Changing a minibinder against ribose 5-phosphate isomerase B

The target is ribose 5-phosphate isomerase B, a sugar-phosphate isomerase, from an Ignavibacteria bacterium; the sequence may cover just one domain.

Target sequence: MKKLITEADVLKLVRQGLKELYVDENTILTPSAKDVIIKEKIEIKSSQFKKSDSVSSASSSSVRTIAIGSDHTGYKVKSELIKFLNSQGYQVIDVGTNSEQSCDYPDFAYAVAYAVKNNQAERGIMIDATGIPSSIVANKLKGIRAAVGYNEYAIKSSSEHNNSNVLTLGSRVFDVEILKSFISLWLQTGFEGGRHQKRLDKITDIENRNS

Starting binder, 68 residues: DEEEEERRRRERERIEKEQNALFREFLRKKQEIRQKGKGEAQHKELARLFADFIRKAEALEARLDAVS

Structure prediction before any mutation:
Amino acid sequence: MKKLITEADVLKLVRQGLKELYVDENTILTPSAKDVIIKEKIEIKSSQFKKSDSVSSASSSSVRTIAIGSDHTGYKVKSELIKFLNSQGYQVIDVGTNSEQSCDYPDFAYAVAYAVKNNQAERGIMIDATGIPSSIVANKLKGIRAAVGYNEYAIKSSSEHNNSNVLTLGSRVFDVEILKSFISLWLQTGFEGGRHQKRLDKITDIENRNS
Amino acid sequence: DEEEEERRRRERERIEKEQNALFREFLRKKQEIRQKGKGEAQHKELARLFADFIRKAEALEARLDAVS
């Protein structure tokens, strides 16, 4: 299967301070990606045995930092999920909340989405009672594709077809062990590209027309 | 023409650096407030911190849009 590396992919590397791009015989670089590689002096290296988890999309996406937030209903779940994510090797930025005291979910959903939008984190996770209202808030920020984690099919599809970068979760809908499995599936499932990218480009066009 | 595009690119980069700095300062202040203890005063201080962060974030986004 051919892997396409676009200008956006290369710019993400640059924003992360990375100077090396690993490619193999199945990698295709777009002309604009090549231009950025040259301009930013990124070294292209052959991947002989760089990735031990070659079947994992998480390895291909290079997700290392996750922003996480919750309102009061998700506070305890968030605390457990932070420990889980750290145990899996992710760096976690916790935007709050800091207690079970009642608070307004939009503040935290905004901060999670902001961290992703500005490349402080590659992915964002927001927990409220149902996950639904946080998805609405996050999607108000340009470049955010938030999905509600309701079942494995929807979560996998949100990654494969929609390239979601924020996952919202319902603390009163699922126990924490199920939420851990949803997060793992989401982080391990890669975006398929191809015809799905054309549809995402239309979403981007809509965002730009309404900004 | 190329000079104007380069000026826009440099201005976009400066604004993006300000966006990142804003987020880092927000996180630092959040941690300071958390370390002061608990209670209603801390809760109100956190609410004000978020309101200030969002207001500044929106202002920076508007500046970025104007340059794009």

The site includes a target helix running through D107 to N118, a strand carrying I93 and D94, and the loop from V95 to C103. The binder lays two helices against it. All structures and binding effects here are computed, and none has been measured.

Each variant is compared with the baseline, the best design so far, and its changes carry forward only if it becomes the new baseline. Every change is to the binder.

1. What's the binding verdict on E58P+E61K? Prediction: unfavorable, with much weaker binding. In the binder's second helix, E58 hydrogen-bonds to and rests against target Y110, while E61 forms a salt bridge with target K117. The variant has no reliable pose. Proline may distort the helix and lysine may repel K117, but we cannot separate the two.

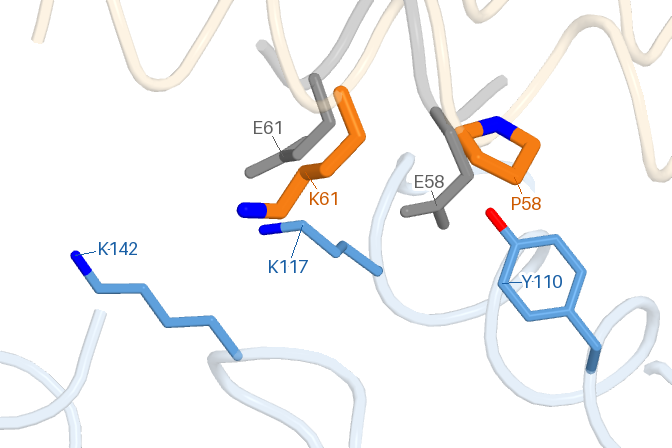
E58P+E61K near target Y110, K117 and K142, with old side chains gray, new ones orange and target residues blue. Here and below, any dashes link polar atoms that lie close in one sampled model; the description keeps to bonds found in a majority of the models.

2. How should K30E+E58I compare with the baseline? Prediction: binding is likely to be severely impaired. K30, in the first helix, hydrogen-bonds to the backbone of target D94 and lies against V95. The variant cannot be placed with confidence. Glutamate may be unwelcome beside acidic D94, and isoleucine cannot reproduce E58's hydrogen bond to target Y110.

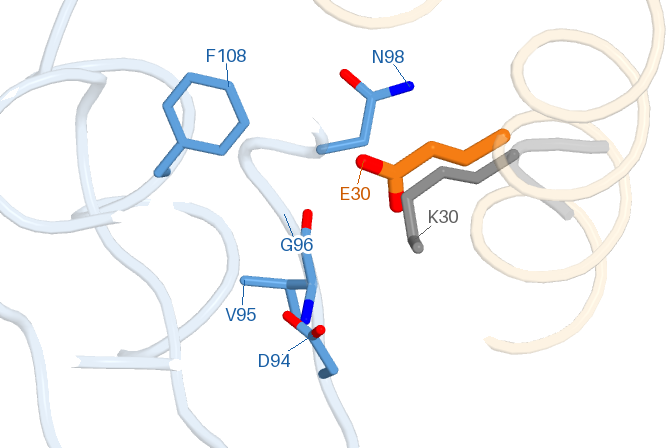
K30E with target D94, V95, N98 and F108.

3. Does E40Y+E61Q damage binding? Prediction: it doesn't; binding is stable. Position 40 trades a hydrogen bond to target Q101 for a glancing contact. Binder Q61 still reaches target K117, by a hydrogen bond instead of a salt bridge, so a neutral polar partner seems sufficient there. The baseline stays.

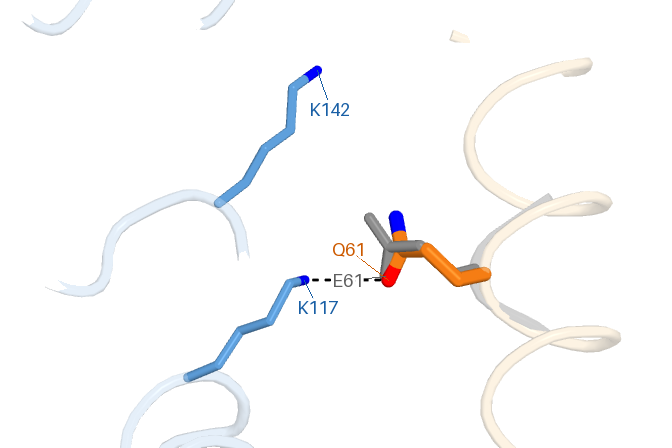
E61Q with target K117 and K142.

4. If we make E16Y+A47K, do we lose affinity? Prediction: no, we gain it. E16 has no lasting target contact, but tyrosine at this first-helix position lies against target V14 and R15. Binder R9 also meets target E40 and K41, although it approaches the like charge of K19. Binder position 47 stays off the target. The extended interface plausibly explains the gain, though tyrosine is not tested alone. This becomes the baseline.

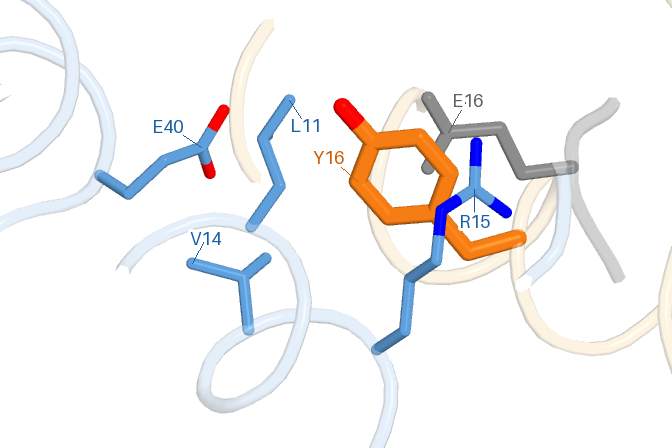
E16Y with target L11, V14, R15 and E40.

5. Does E6D+E13S strengthen binding? Prediction: no, binding stays about the same. Early in the first helix, D6 makes a salt bridge with target K41, which E6 only brushes, while S13 gives up E13's bridge to target K19. The exchanges may cancel, or these outlying charge pairs may count for little.

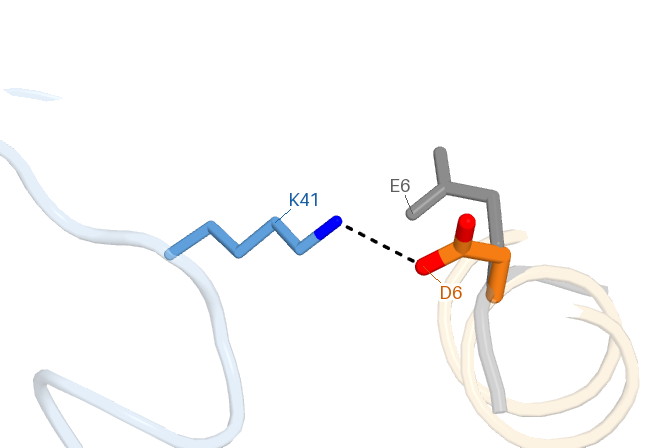
E6D beside target K41.

6. Would you expect E2F+F23Y to loosen the binder's hold? Prediction: yes, it loosens greatly. E2 has no persistent contact, whereas F23 nestles among target I93, V95, Y114, A115 and Q120. No dependable pose emerges. Suspicion falls on tyrosine's hydroxyl, which needs room and a polar partner in a largely nonpolar pocket.

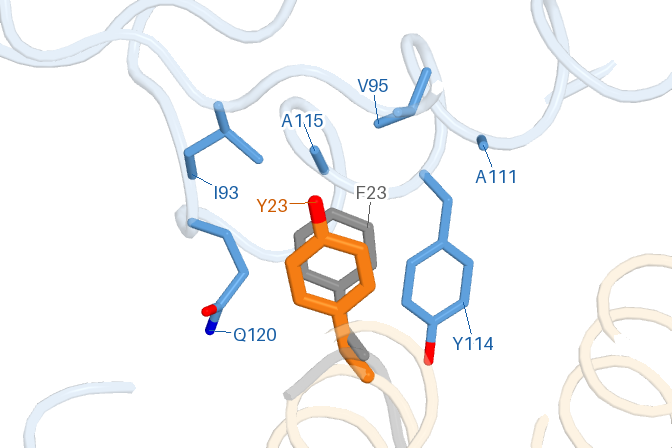
F23Y laid onto the baseline's pose, among target I93, V95, A111, Y114, A115 and Q120.

7. What's the verdict on L22F+L46F? Prediction: unfavorable, with weaker binding. F22 presses on target Y114, which leucine only grazes, and F46 extends leucine's contact with target N98 to T97 and F108. However, binder Q19 loses its backbone hydrogen bond to Y114 and its contact with N118, and binder F23 leaves V95. The added bulk may unsettle an existing fit.

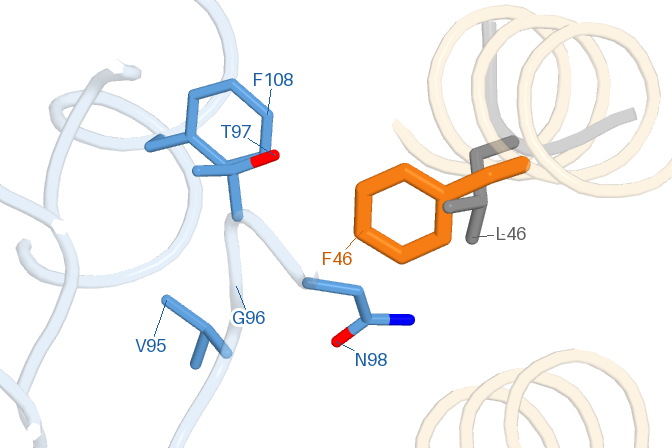
L46F with target V95, T97, N98 and F108.

8. Where should R9H+F23Y stand against the baseline? Prediction: binding is likely to be far weaker. R9 lies against target E40 and K41 and F23 fills its pocket, but the variant yields no trustworthy pose. The same result with a different companion change strengthens the case against F23Y, while telling us little about histidine.

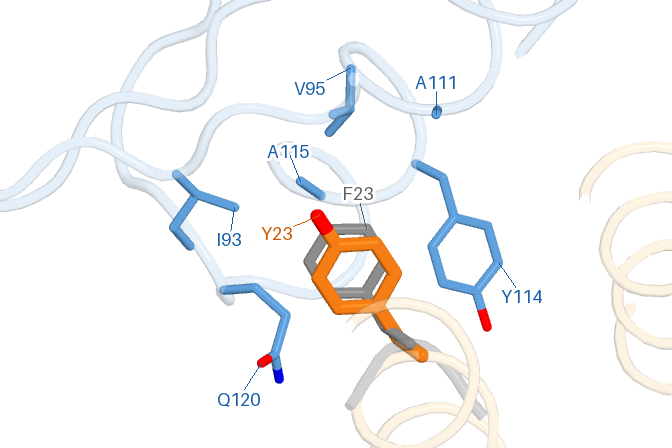
F23Y laid onto the baseline's pose, with target I93, V95, Y114, A115 and Q120.

9. Does E13D+F50K harm binding? Prediction: it does; binding suffers badly. E13 pairs with target K19, and F50, in the second helix, sits against target D107 and F108. The variant's placement is too uncertain to read contacts from. Since position 13 accepted serine earlier, the likelier cause is a charge replacing the ring at 50, even with acidic D107 nearby.

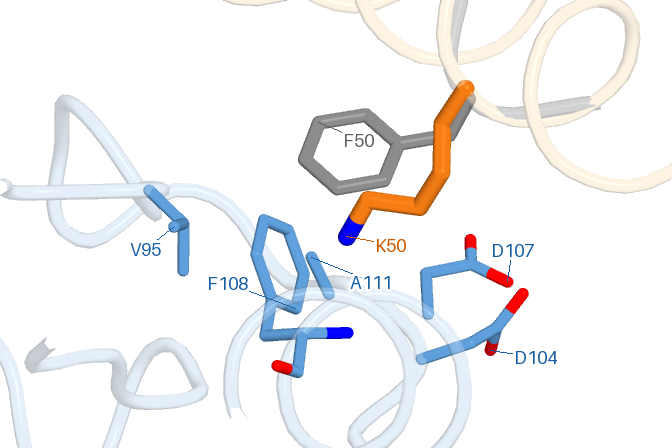
F50K laid onto the baseline's pose, near target V95, D104, D107, F108 and A111.

10. Do we lose affinity with E2Q+F23L? Prediction: yes, affinity falls sharply. Position 2 remains away from the target. L23 keeps target A115 and Q120 but lets go of I93, V95 and Y114, and binder F26 loses target A111. New hydrogen bonds to target N98 and Q101 come with the loss of others. Leucine is hydrophobic, but apparently too small for this pocket.

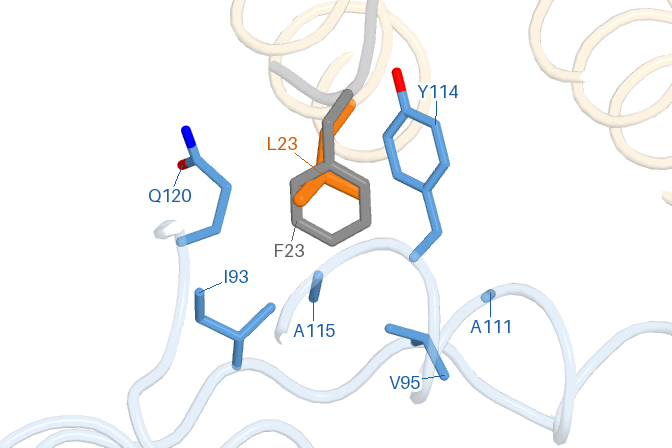
F23L among target I93, V95, Y114, A115 and Q120.

11. Does F50L+F53M strengthen binding? Prediction: no, binding gets weaker. L50 retains target D107 and F108. M53 retains target A111 and Y114 but loses Y110, and binder F26 again slips off A111. Broad rings probably cover this helix face better than aliphatic side chains, though either change could carry the cost.

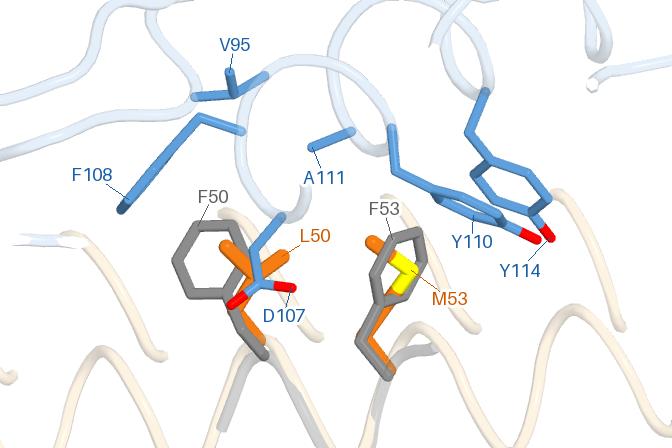
F50L+F53M with target D107, F108, Y110, A111 and Y114.

12. Would K30L+K38A loosen the hold? Prediction: no, it tightens it. L30 keeps target V95 while giving up lysine's hydrogen bond to the D94 backbone, a bond that binder R34 now supplies. Binder F26 gains V95 as F23 leaves it. In the binder's loop, K38's hydrogen bond to target Y75 gives way to one from A38's backbone to target Q101. Leucine may suit the nonpolar valine, and alanine may help the loop settle; neither is tested alone. This becomes the baseline.

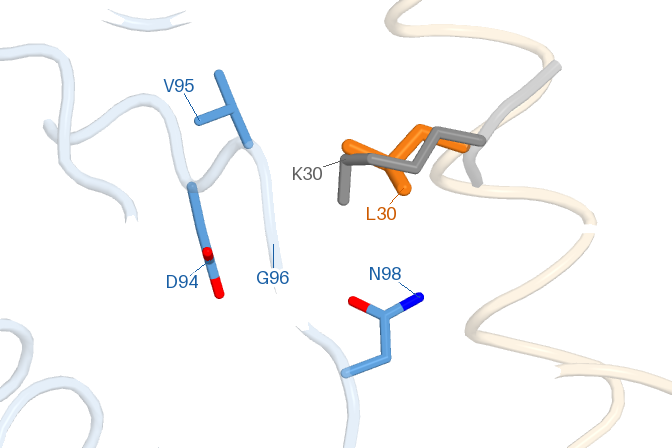
K30L with target D94, V95, G96 and N98.

13. What's the binding verdict on E5A+R34H? Prediction: unfavorable; binding weakens. Position 5 makes no stable contact either way. R34, late in the first helix, lies against target D94 and N98, hydrogen-bonds to both and forms a salt bridge with D94. Histidine merely rests on N98, presumably lacking the reach and charge for the rest.

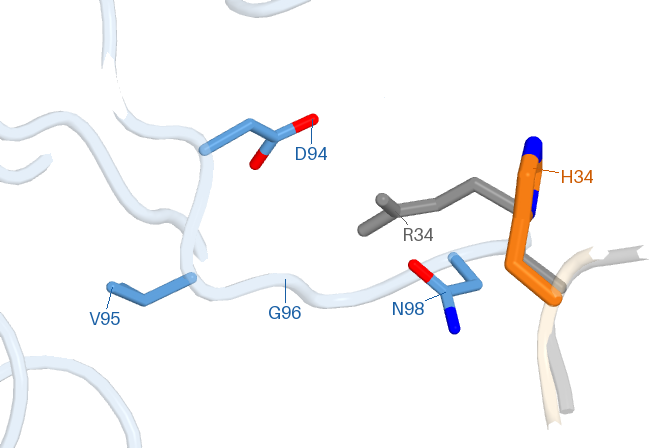
R34H with target D94, V95 and N98.

14. How should E13M+Q19G fare against the baseline? Prediction: binding is likely impaired. M13 drops the salt bridge to target K19. Binder Q19 hydrogen-bonds to target R15 and, through a backbone bond, to Y114; glycine only skims Y114 and N118. Binder E58 also loses its bond to target Y110. Given serine's tolerance at 13, glycine, a poor helix former, is the stronger suspect.

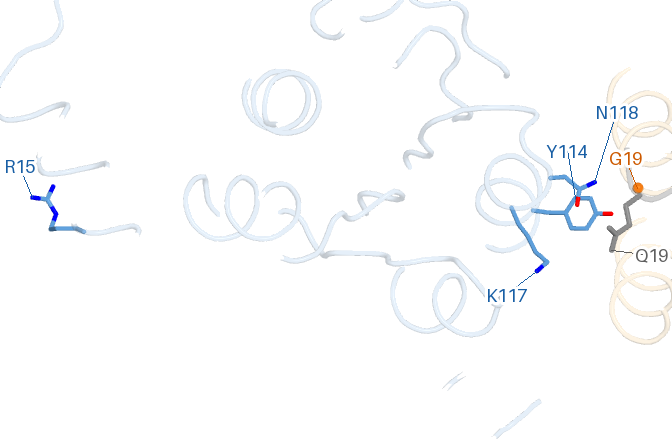
Q19G with target R15, Y114, K117 and N118.

15. Does E5I+E40P damage binding? Prediction: it doesn't; binding holds steady. Position 5 stays clear of the target, and position 40 only brushes target Q101 before and after. Proline probably fits because this is the start of the second helix, where its missing backbone hydrogen matters little. The baseline stays.

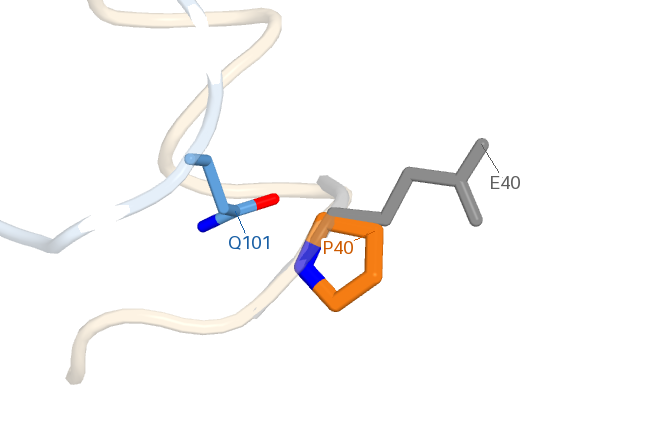
E40P beside target Q101.

16. If we make L30E+R34E, do we lose affinity? Prediction: yes, it falls steeply. E30 still touches target V95 and E34 hydrogen-bonds to the backbone of target N98, but R34's links to target D94 vanish. Binder Q19, A38 and L46 lose contacts with target Y114, Q101 and F108, respectively. Placing acids beside D94 probably causes repulsion, consistent with the earlier K30E variant.

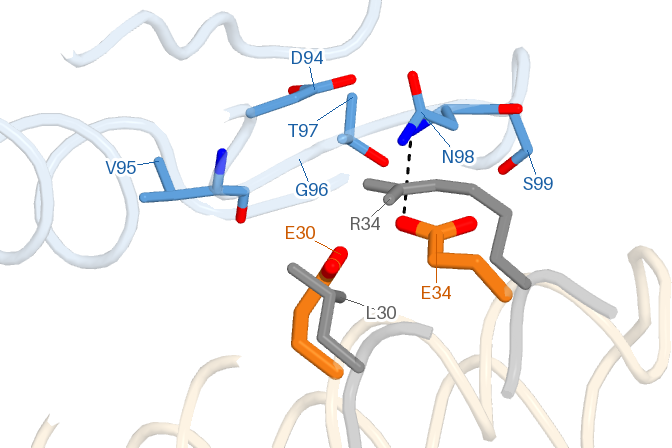
L30E+R34E with target D94, V95, T97 and N98.

17. Does F23L+E61D strengthen binding? Prediction: no, it gets weaker. D61 preserves the salt bridge with target K117. L23 keeps target Y114, A115 and Q120 but again misses I93, while binder F26 loses target V95 and binder Q19 and E58 lose hydrogen bonds. An underfilled pocket fits both F23L variants, though the shorter aspartate may contribute.

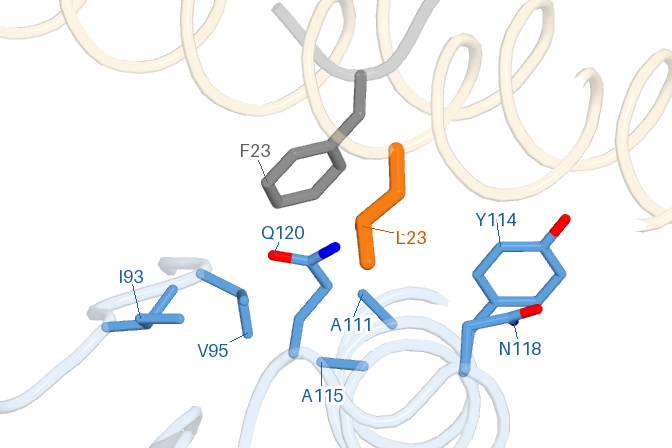
F23L with target I93, V95, Y114, A115 and Q120.

18. Would you expect Q19R+L46I to loosen the hold? Prediction: yes, it loosens greatly. R19 bonds to target N118 in place of R15 and Y114. I46 only grazes target N98 and F108, where leucine sits snugly, and the backbone of binder A38 and G39 releases target Q101. Arginine may be unwelcome near target R15 and K117, and isoleucine's different branching may spoil the fit.

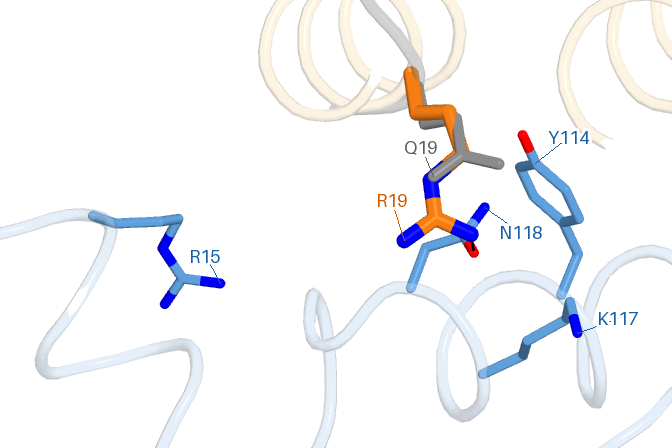
Q19R with target R15, Y114, K117 and N118.

The best design is variant 12, which carries E16Y+K30L+K38A+A47K. It is predicted to bind far better than the start, with a confidently modelled interface.

Final binder: DEEEEERRRRERERIYKEQNALFREFLRKLQEIRQKGAGEAQHKELKRLFADFIRKAEALEARLDAVS

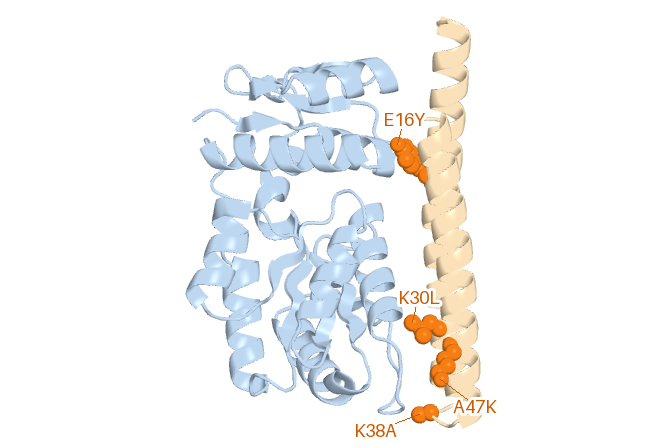
The final complex, with the target pale blue, the binder pale orange and side chains that differ from the start as orange spheres.

What does this target want? The predictions favor an aromatic core: binder F23 in the pocket formed by target I93, Y114, A115 and Q120, with binder F26, F50 and F53 covering target V95 and the helix face from D107 to Y114. Around it they favor leucines at binder positions 30 and 46, and tyrosine at 16 against target V14 and R15. The favored polar partners are binder R34 for target D94, Q19 for R15 and Y114, E58 for Y110, and glutamate or glutamine at 61 for K117. Alanine at 38 accompanies backbone bonding to target Q101, while binder positions 5 and 40 look permissive.

Because changes come in pairs, these preferences are inferences. The predictions argue against tyrosine or leucine at 23, lysine at 50, acids facing target D94, glycine or arginine at 19, proline in mid-helix, and extra bulk at 22 and 46 together.